# Substitutions in a nanobody against a bacterial DUF1937 domain-containing protein

Target sequence: MKKIYLAIPYTHEDASVREFRFELANQVTAKLINEGNIVYSPISSSHPLVKYGLPGHWDYWKEFDEFFIGVCDELHVVKADGWKQSTGVQAEIKIAETLGKPVIFIDVLDGDMVGV

Starting nanobody sequence: QVQLVESGGGSAQPGGSLRLSCAVSGSTLSPLAMGWFRQAPGKQRELVARIFFGSGSTNYADSVKGRFTISRDNGWNTVYLQSNSLKPEDSAVYYCNVIVLTDGGLRIYNYWGQGTQVTVSS

Structure prediction before any mutation:
């Protein structure tokens, strides 16, 4: 059993992309929990709150993320498109490295399959 | 393995309605998103409507907002597109799309149906 902080790129000008990233975060979180881990997903927590007038950008949530990274054992980074350019993801990696916590990269392989 | 079968296409008059259905079969799914795309002759395939599994949020192309409604059944075995106030510009092959995250790993798959023709007379 590990305590996992799940990082995923979120910010995008297109709201449908943000909704896709939220859904991806939720399903990855559920998968890791089903594998017997404790998981904190900042995107799963913060995305539903944006409609109540809260910003979705890293600078606003920085202290929340620092606290939760500090209580987790590992940072897991989902390598969804744009993860290298994500200000939030890169900041979370730096925090984990500063605290001496493992950073585990999770490949999200984009494959197309037509039935069977 | 996942299979998608579209139905409900056909001909309509301008201002008419069609209801497209996409039956999803194969392994039990927790899709990330389900949706409809369309492709007219000489054009690229475009998103028409999408619904997200967990949130139930929807996204529509600007050209269909207010006229088309995406929905799904409780079991996520069927996704629907209610297409009202049809225009000749809506004539295209409509494709069902399901995006899934696999059980055994973190891999995203796009599954596509064979397409169903919608023709709105000019």
């Amino acid at each position: 059993m590990k305590k996992i902080y799940l990082a995923i790129p979120y910010t995008h000008e297109d709201a449908s992309v943000r909704e896709f990233r939220f859904e991806l975060a939720n399903q990855v979180t559920a998968k890791l929990i089903n594998e017997g881990n404790i998981v904190y997903s900042p995107i799963s927590s913060s995305h539903p709150l944006v409609k109540y007038g809260l910003p979705g950008h890293w600078d606003y949530w920085k202290e929340f993320d620092e606290f939760f990274i500090g209580v987790c054992d590992e940072l897991h980074v989902v390598k969804a498109d744009g993860w290298k350019q994500s200000t939030g993801v890169q900041a979370e990696i730096k925090i984990a490295e500063t605290l001496g916590k493992p950073v585990i990269f999770i490949d999200v392989l984009d494959g197309d399959m037509v039935g069977v | 393995q996942v299979q998608l079968v579209e139905s409900g296409g056909g001909s309509a008059q301008p201002g008419g309605s069609l209801r497209l259905s996409c039956a999803v079969s194969g392994s039990t799914l927790s899709p990330l998103a389900m949706g409809w795309f369309r492709q007219a002759p000489g054009k690229q395939r475009e998103l028409v409507a999408r619904i997200f599994f967990g949130s139930g949020s929807t996204n529509y192309a600007d050209s269909v907002k207010g006229r088309f409604t995406i929905s799904r059944d409780n079991g996520w075995n069927t996704v629907y597109l209610q297409s009202n106030s049809l225009k000749p510009e809506d004539s295209a092959v409509y494709y069902c799309n399901v995006i899934v995250l696999t059980d055994g790993g973190l891999r995203i798959y796009n599954y596509w149906g064979q397409g169903t023709q919608v023709t709105v007379s000019s």

The site on this DUF1937 domain-containing protein combines a helical face, from target S16 to E35, with a strand, target I104 to D110, and the tail beyond it. The nanobody's binding loops CDR1 and CDR2 start against the helical face, while CDR3 reaches helix, strand and tail.

All structures and binding changes described here are computational predictions rather than observations. Numbering is sequential along each chain, and residues belong to the nanobody unless marked as the target's.

## Variant 1: A33N + I99Y + N110H

Q: A33 in CDR1 has no lasting contact. In CDR3, I99 rests on target F20, and N110 pairs its backbone with target G111. What follows from replacing all three?

A: The combination is predicted to stabilize the complex and becomes the running best. N33 and Y99 both meet target F20. H110 lies against target D110 and forms backbone hydrogen bonds with target L109 and G111. Fuller coverage of helix and strand may help, though this variant cannot apportion the credit.

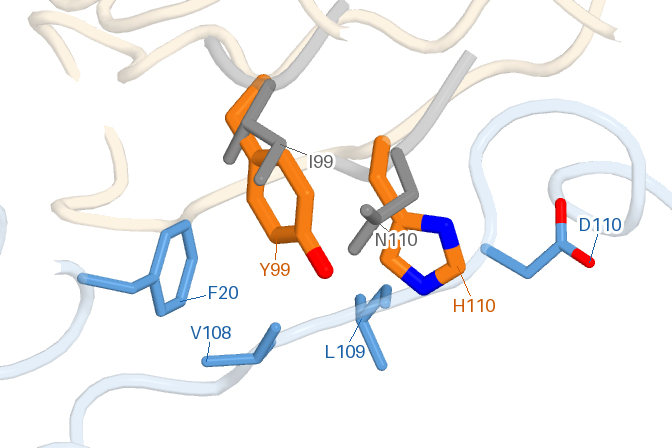
N110H and I99Y near target F20, L109 and D110, with old side chains gray, new ones orange and target residues blue. In every panel, a dashed line is a polar contact in that particular model; a bond that most other predictions lack is treated as absent in the text.

## Variant 2: H110N

Q: H110 leans on target D110 and bonds to the neighboring backbone. What does restoring asparagine do?

A: The reversal is predicted to destabilize the complex. Backbone pairing with target L109 and G111 survives, but contact with target D110 does not. Histidine therefore contributes in its own right, probably through its ring.

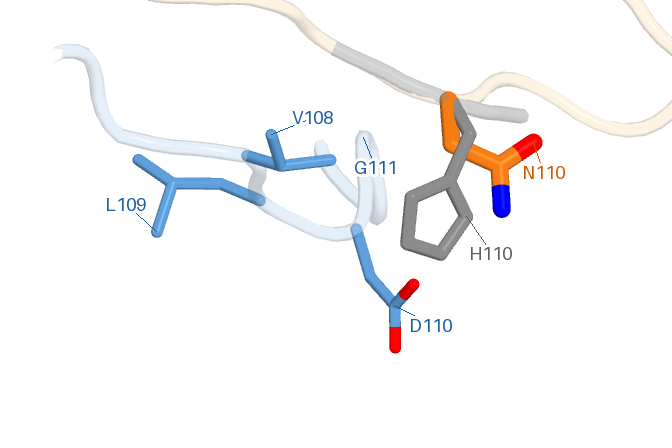
H110N beside target V108, L109, D110 and G111.

## Variant 3: R50W

Q: R50 in CDR2 sits against target F20. How does tryptophan fare there?

A: It is predicted to destabilize the complex. W50 touches target E19 as well as F20, but I108 loses target L24. The bulky ring may disturb how CDR3 is seated.

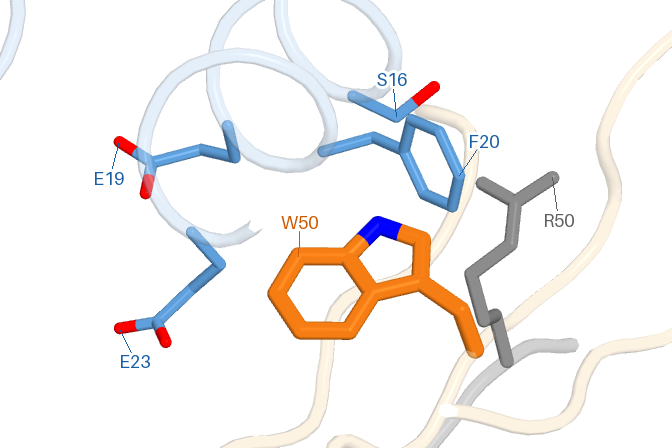
R50W with target S16, E19, F20 and E23.

## Variant 4: R107V

Q: R107 in CDR3 only grazes target I106, D107 and L109. What happens with valine?

A: Valine is predicted to stabilize the complex and joins the running best. It nestles against target D107 and L109. Short, beta-branched side chains favor an extended backbone, which plausibly suits a segment running alongside a strand.

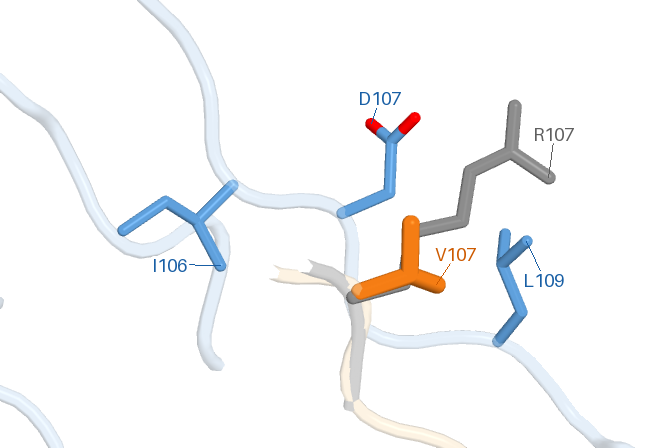
R107V beside target I106, D107 and L109.

## Variant 5: Y111W

Q: Y111 in CDR3 covers target G111. What does a larger ring do?

A: Predicted stability is about the same, so tyrosine stays. W111 also reaches target V116 and hydrogen-bonds to its backbone, while Y109 loses target G111. Gains and losses may cancel.

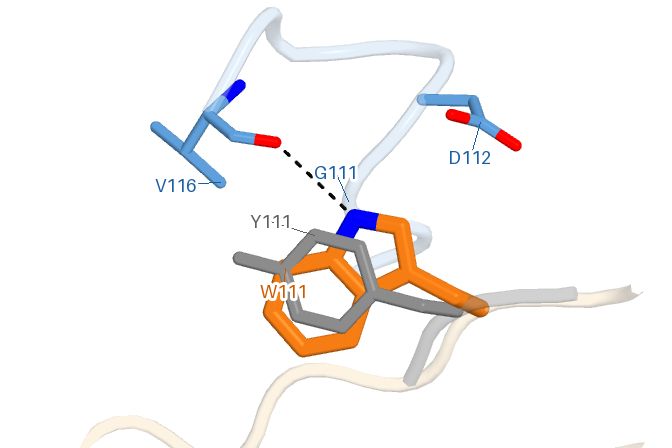
Y111W near target G111, D112 and V116.

## Variant 6: D103F + G104Y + H110M

Q: In CDR3, D103 forms a salt bridge with target K31, G104 skims target K31 and E35, and H110 engages target L109 to G111. How do more hydrophobic residues fare?

A: They are predicted to destabilize the complex greatly. F103 trades the salt bridge for a backbone hydrogen bond, Y104 finds no steady partner, and M110 loses the backbone pairing. That lost pairing is a plausible cause, but the substitutions are not separated.

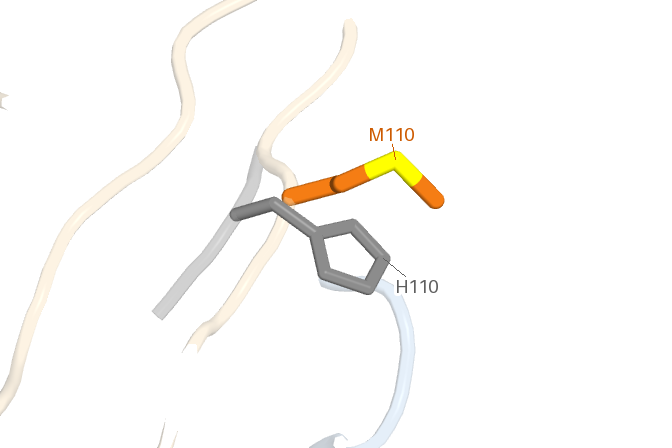
H110M, with no target residue near enough to draw.

## Variant 7: F52Y + F53Y + I108L

Q: In CDR2, F52 contacts target F20 and E23, and the F53 backbone bonds to target Q27. In CDR3, I108 sits among target L24, I106 and V108. What do these conservative substitutions do?

A: Together they are predicted to destabilize the complex. The nanobody shifts: Y52 bonds to the backbone of target S16, Y53 leaves target Q27, and the backbone pairing at position 108 moves from target D107 and L109 to target L109 and G111. This slipped alignment may fit less well.

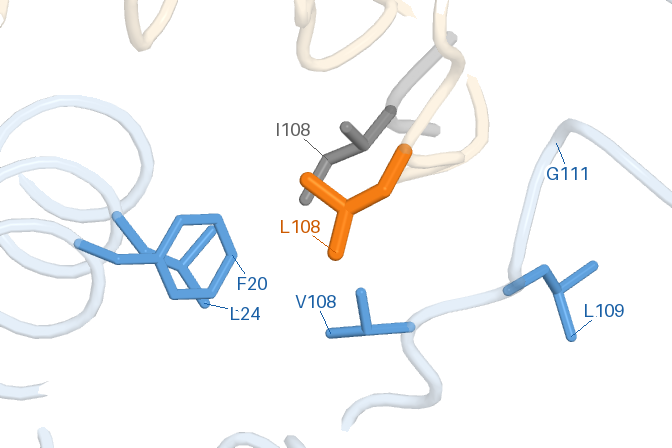
I108L with target F20, L24, V108, L109 and G111.

## Variant 8: Y111E

Q: The Y111 ring lies over target G111. What if glutamate takes its place?

A: The substitution is predicted to destabilize the complex severely. E111 holds no lasting contact, the nanobody moves, and I108 parts from target L24. A flexible, charged side chain probably cannot replace a flat ring against glycine.

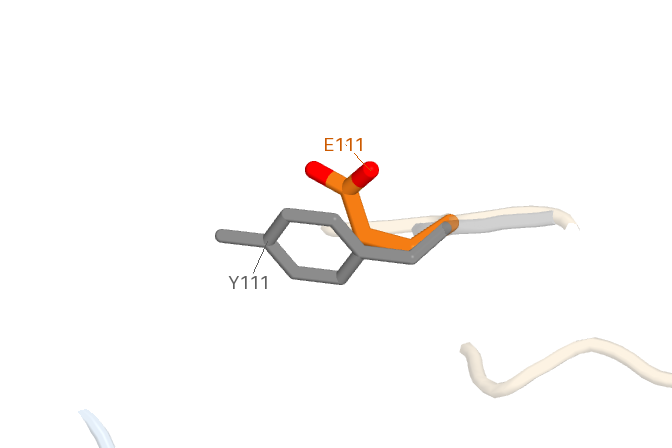
Y111E, with no target residue within drawing range.

## Variant 9: S57N + Y109V

Q: S57 in CDR2 hydrogen-bonds to target E23, while Y109 in CDR3 spans target L109, G111 and V114. How does this pair of substitutions fare?

A: The pair is predicted to destabilize the complex. N57 keeps the hydrogen bond, but V109 only brushes the target, and the D103 salt bridge disappears. Losing the ring seems the likelier cause, although it is not isolated here.

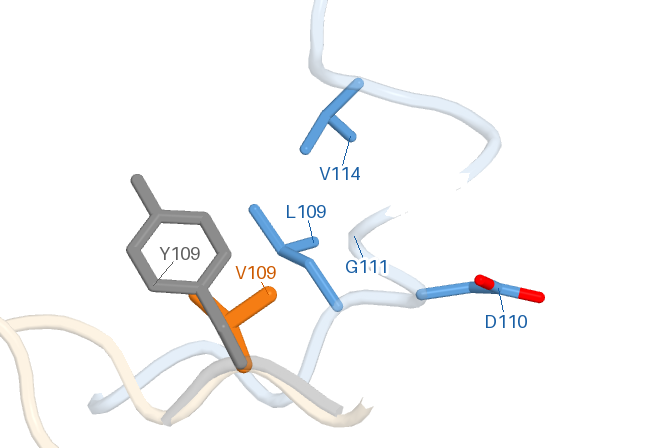
Y109V near target L109, D110, G111 and V114.

## Variant 10: Y111F

Q: Y111 rests on target G111. What does removing its hydroxyl do?

A: The model predicts essentially unchanged stability, and the running best keeps tyrosine. F111 contacts target G111 and V116. As with tryptophan, an aromatic ring appears to be enough.

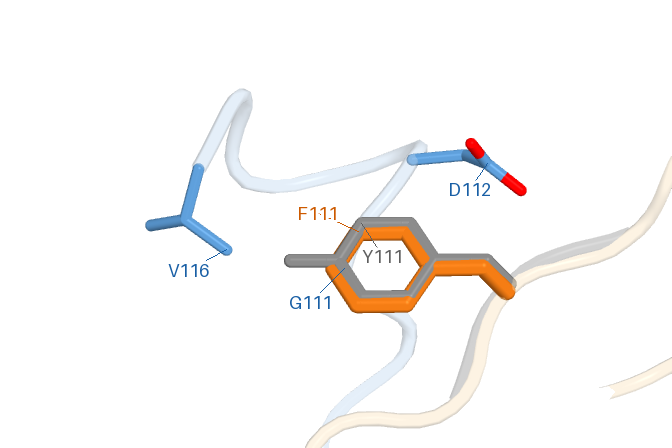
Y111F beside target G111, D112 and V116.

## Variant 11: L106T + V107I + Y109N

Q: Along CDR3, L106 grazes target I106 and D107, V107 meets target D107 and L109, and Y109 covers target L109, G111 and V114. What happens when all three change?

A: This variant is predicted to destabilize the complex greatly. T106 settles against target L32 and I106, but I107 and N109 make only glancing contact as the nanobody repositions. A looser hold on strand and tail may be responsible, with no single substitution clearly to blame.

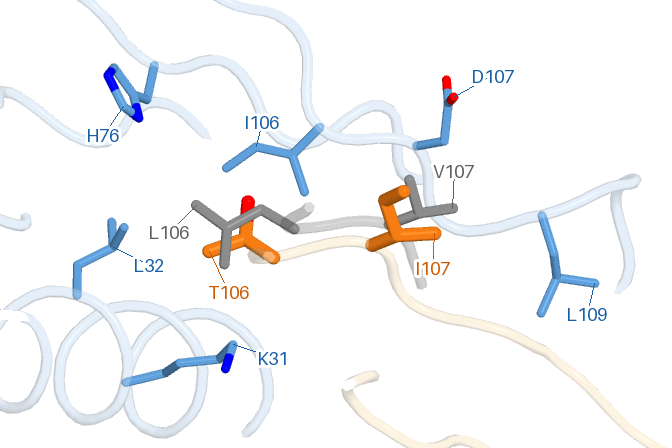
L106T and V107I with target K31, L32, I106, D107 and L109.

## Variant 12: L32T + T102P

Q: L32 in CDR1 touches target Q27 and bonds to it through the backbone. T102 in CDR3 scarcely reaches target K31. What do threonine and proline do?

A: They are predicted to stabilize the complex, and both enter the running best. T32 adds a side-chain hydrogen bond to target Q27, while P102 remains peripheral. L101 gains target Q27 and V28, and the G105 backbone bonds to target K31, although the D103 salt bridge and the F53 bond to target Q27 are lost. A hydroxyl suits glutamine's amide, and proline may stiffen the loop; either could explain the gain.

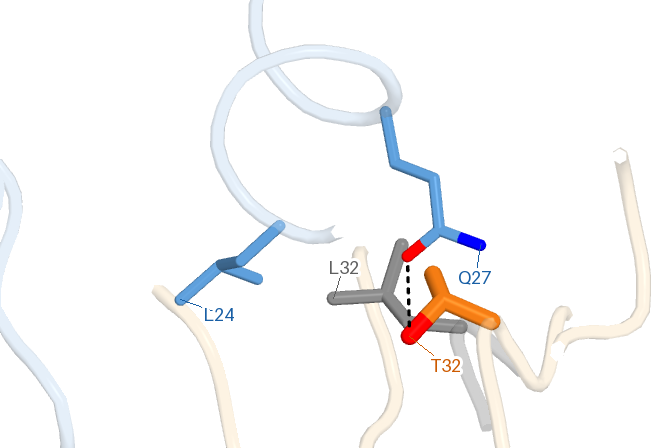
L32T beside target L24 and Q27.

## Variant 13: G105E

Q: G105 in CDR3 hydrogen-bonds to target K31 through its backbone. What does an acidic side chain change?

A: Predicted stability hardly moves, so glycine stays. E105 keeps the backbone bond but forms no salt bridge, suggesting that its side chain points away from the target.

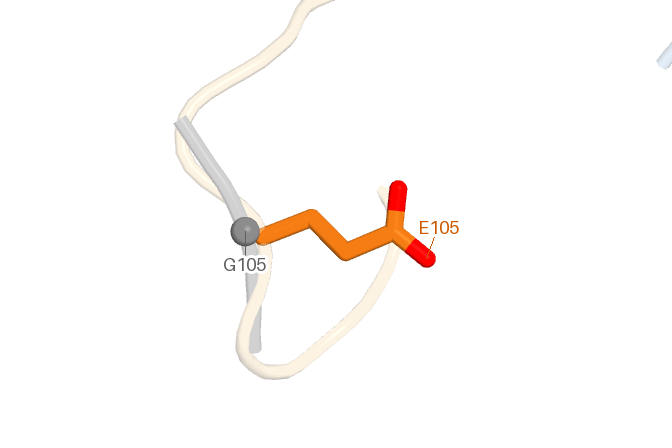
G105E, with no target residue close enough to show.

## Variant 14: S30D + G54P + G105E

Q: S30 in CDR1 has no steady partner, G54 in CDR2 skims target Q27, and G105 bonds to target K31. How does replacing them together turn out?

A: The complex is predicted to be about as stable, and the running best stands. D30 and P54 make no lasting contact, and E105 retains the backbone bond. Elsewhere, N33 and F53 gain hydrogen bonds to target Q27, while S55 loses target E23 and I108 loses target L24, perhaps an even trade.

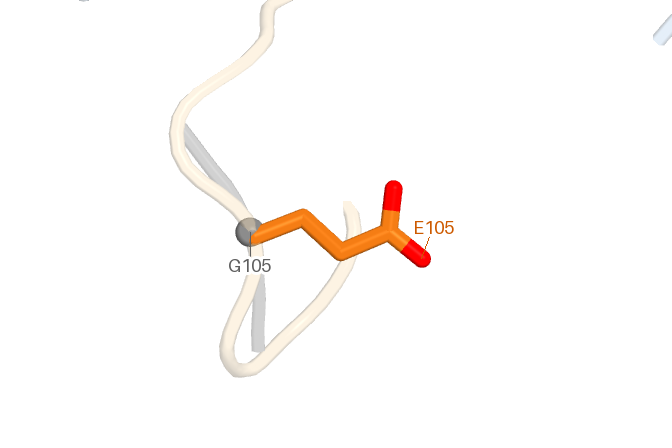
G105E in the combined variant, with no target residue near enough to draw.

## Variant 15: I108L

Q: I108 fits among target L24, I106 and V108 and pairs its backbone with target D107 and L109. What does its isomer leucine do alone?

A: Leucine is predicted to destabilize the complex sharply. It keeps the backbone pairing and target L24 and V108, but loses target I106, while L101 loses target Q27. Isoleucine's branching probably suits this hydrophobic patch, though such modest contact changes do not fully explain so large an effect.

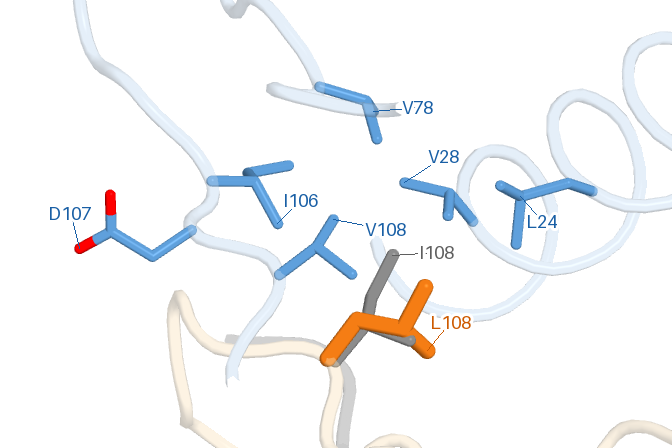
I108L among target L24, V28, V78, I106 and V108.

## Variant 16: H110K

Q: H110 presses against target L109 and the acidic target D110. How does a positive lysine fare?

A: It is predicted to destabilize the complex. K110 preserves the backbone bonds but gives up the side-chain packing and forms no salt bridge. As with asparagine and methionine, contact with target D110 is lost, suggesting that ring shape matters more than charge.

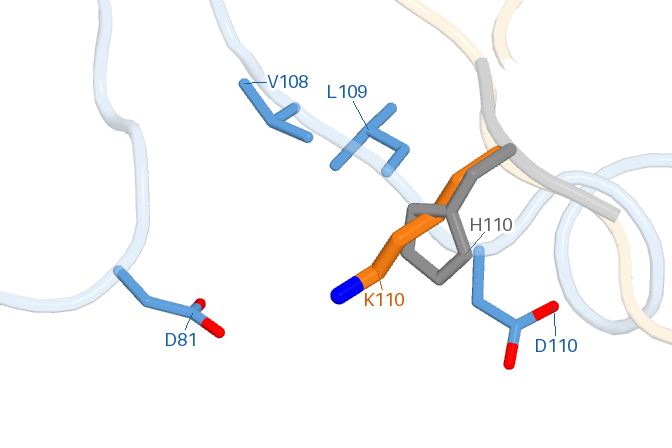
H110K near target D81, V108, L109 and D110.

## Variant 17: Y111G

Q: Y111 now covers target G111 and V116 and hydrogen-bonds to the latter's backbone. What follows from removing its side chain?

A: Removal is predicted to destabilize the complex severely. The new glycine only brushes the target, and L106 and V107 lose strand contacts. V2, L4 and V98 pick up target M113, apparently without compensating. The ring may help hold the target's tail in place.

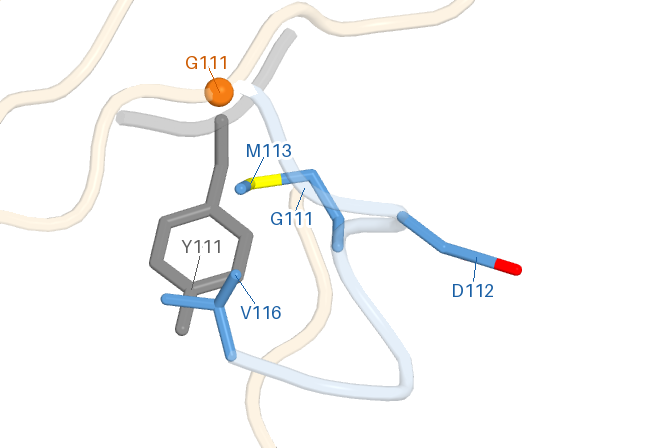
Y111G with target G111, D112, M113 and V116.

## Variant 18: Y109H

Q: Y109 lies against target L109, G111, V114 and V116. What does a smaller, more polar ring do?

A: Histidine is predicted to destabilize the complex greatly, so tyrosine stays. The modelled arrangement is too uncertain for its contacts to explain why. The earlier variants carrying valine or asparagine here are consistent with a preference for a large ring against this nonpolar surface.

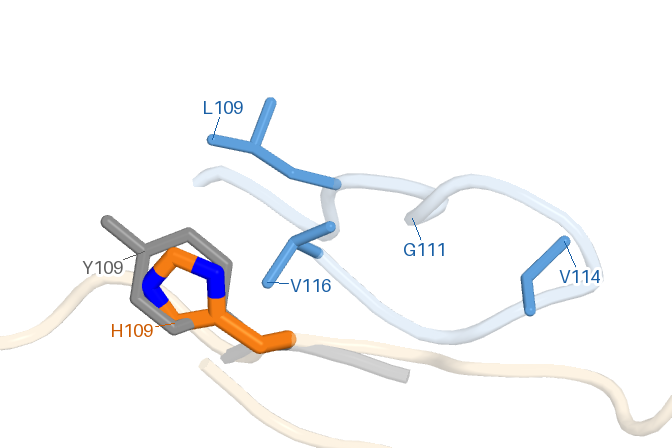
Y109H with target L109, G111, V114 and V116.

## The overall best: L32T + A33N + I99Y + T102P + R107V + N110H

Final nanobody sequence: QVQLVESGGGSAQPGGSLRLSCAVSGSTLSPTNMGWFRQAPGKQRELVARIFFGSGSTNYADSVKGRFTISRDNGWNTVYLQSNSLKPEDSAVYYCNVYVLPDGGLVIYHYWGQGTQVTVSS

This design carries the substitutions of variants 1, 4 and 12. Together they are predicted to stabilize the complex greatly relative to the start, and the interface is modelled with confidence.

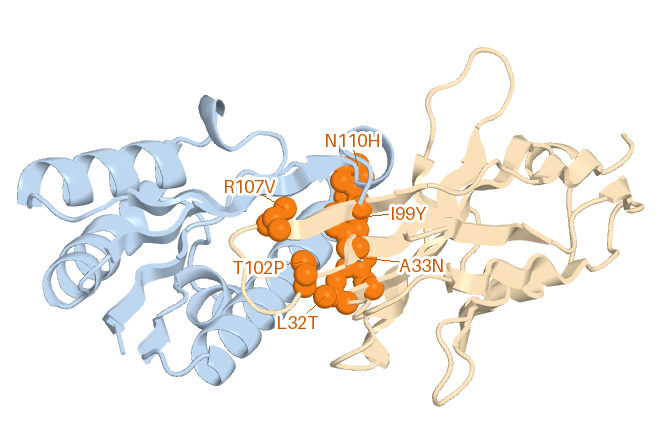
The whole final complex, with the target pale blue, the nanobody pale orange and side chains that differ from the start as orange spheres.

## What this target wants from a binder

The predictions favor a CDR3 that runs alongside the target's strand, with positions 106, 108 and 110 pairing their backbones with target D107, L109 and G111. The preferred side chains are compact valine at 107, isoleucine at 108, tyrosine at 109, histidine at 110 and an aromatic residue at 111, where tyrosine, phenylalanine and tryptophan serve about equally.

On the helical face, the favored design surrounds target F20 with R50, F52 and Y99 and sets L101 against target V28. Small hydroxyl side chains meet the polar residues: S55 and S57 at target E23, and T32 at target Q27. Positions 30, 54 and 105 tolerate the substitutions tried, without predicted benefit.

The predictions argue against tryptophan at 50, leucine at 108, histidine at 109, removing the rings at 109 to 111, and combinations that disturb the backbone pairing. Along this strand, they favor side chains of closely fitting shape over positive charges placed near the target's aspartates.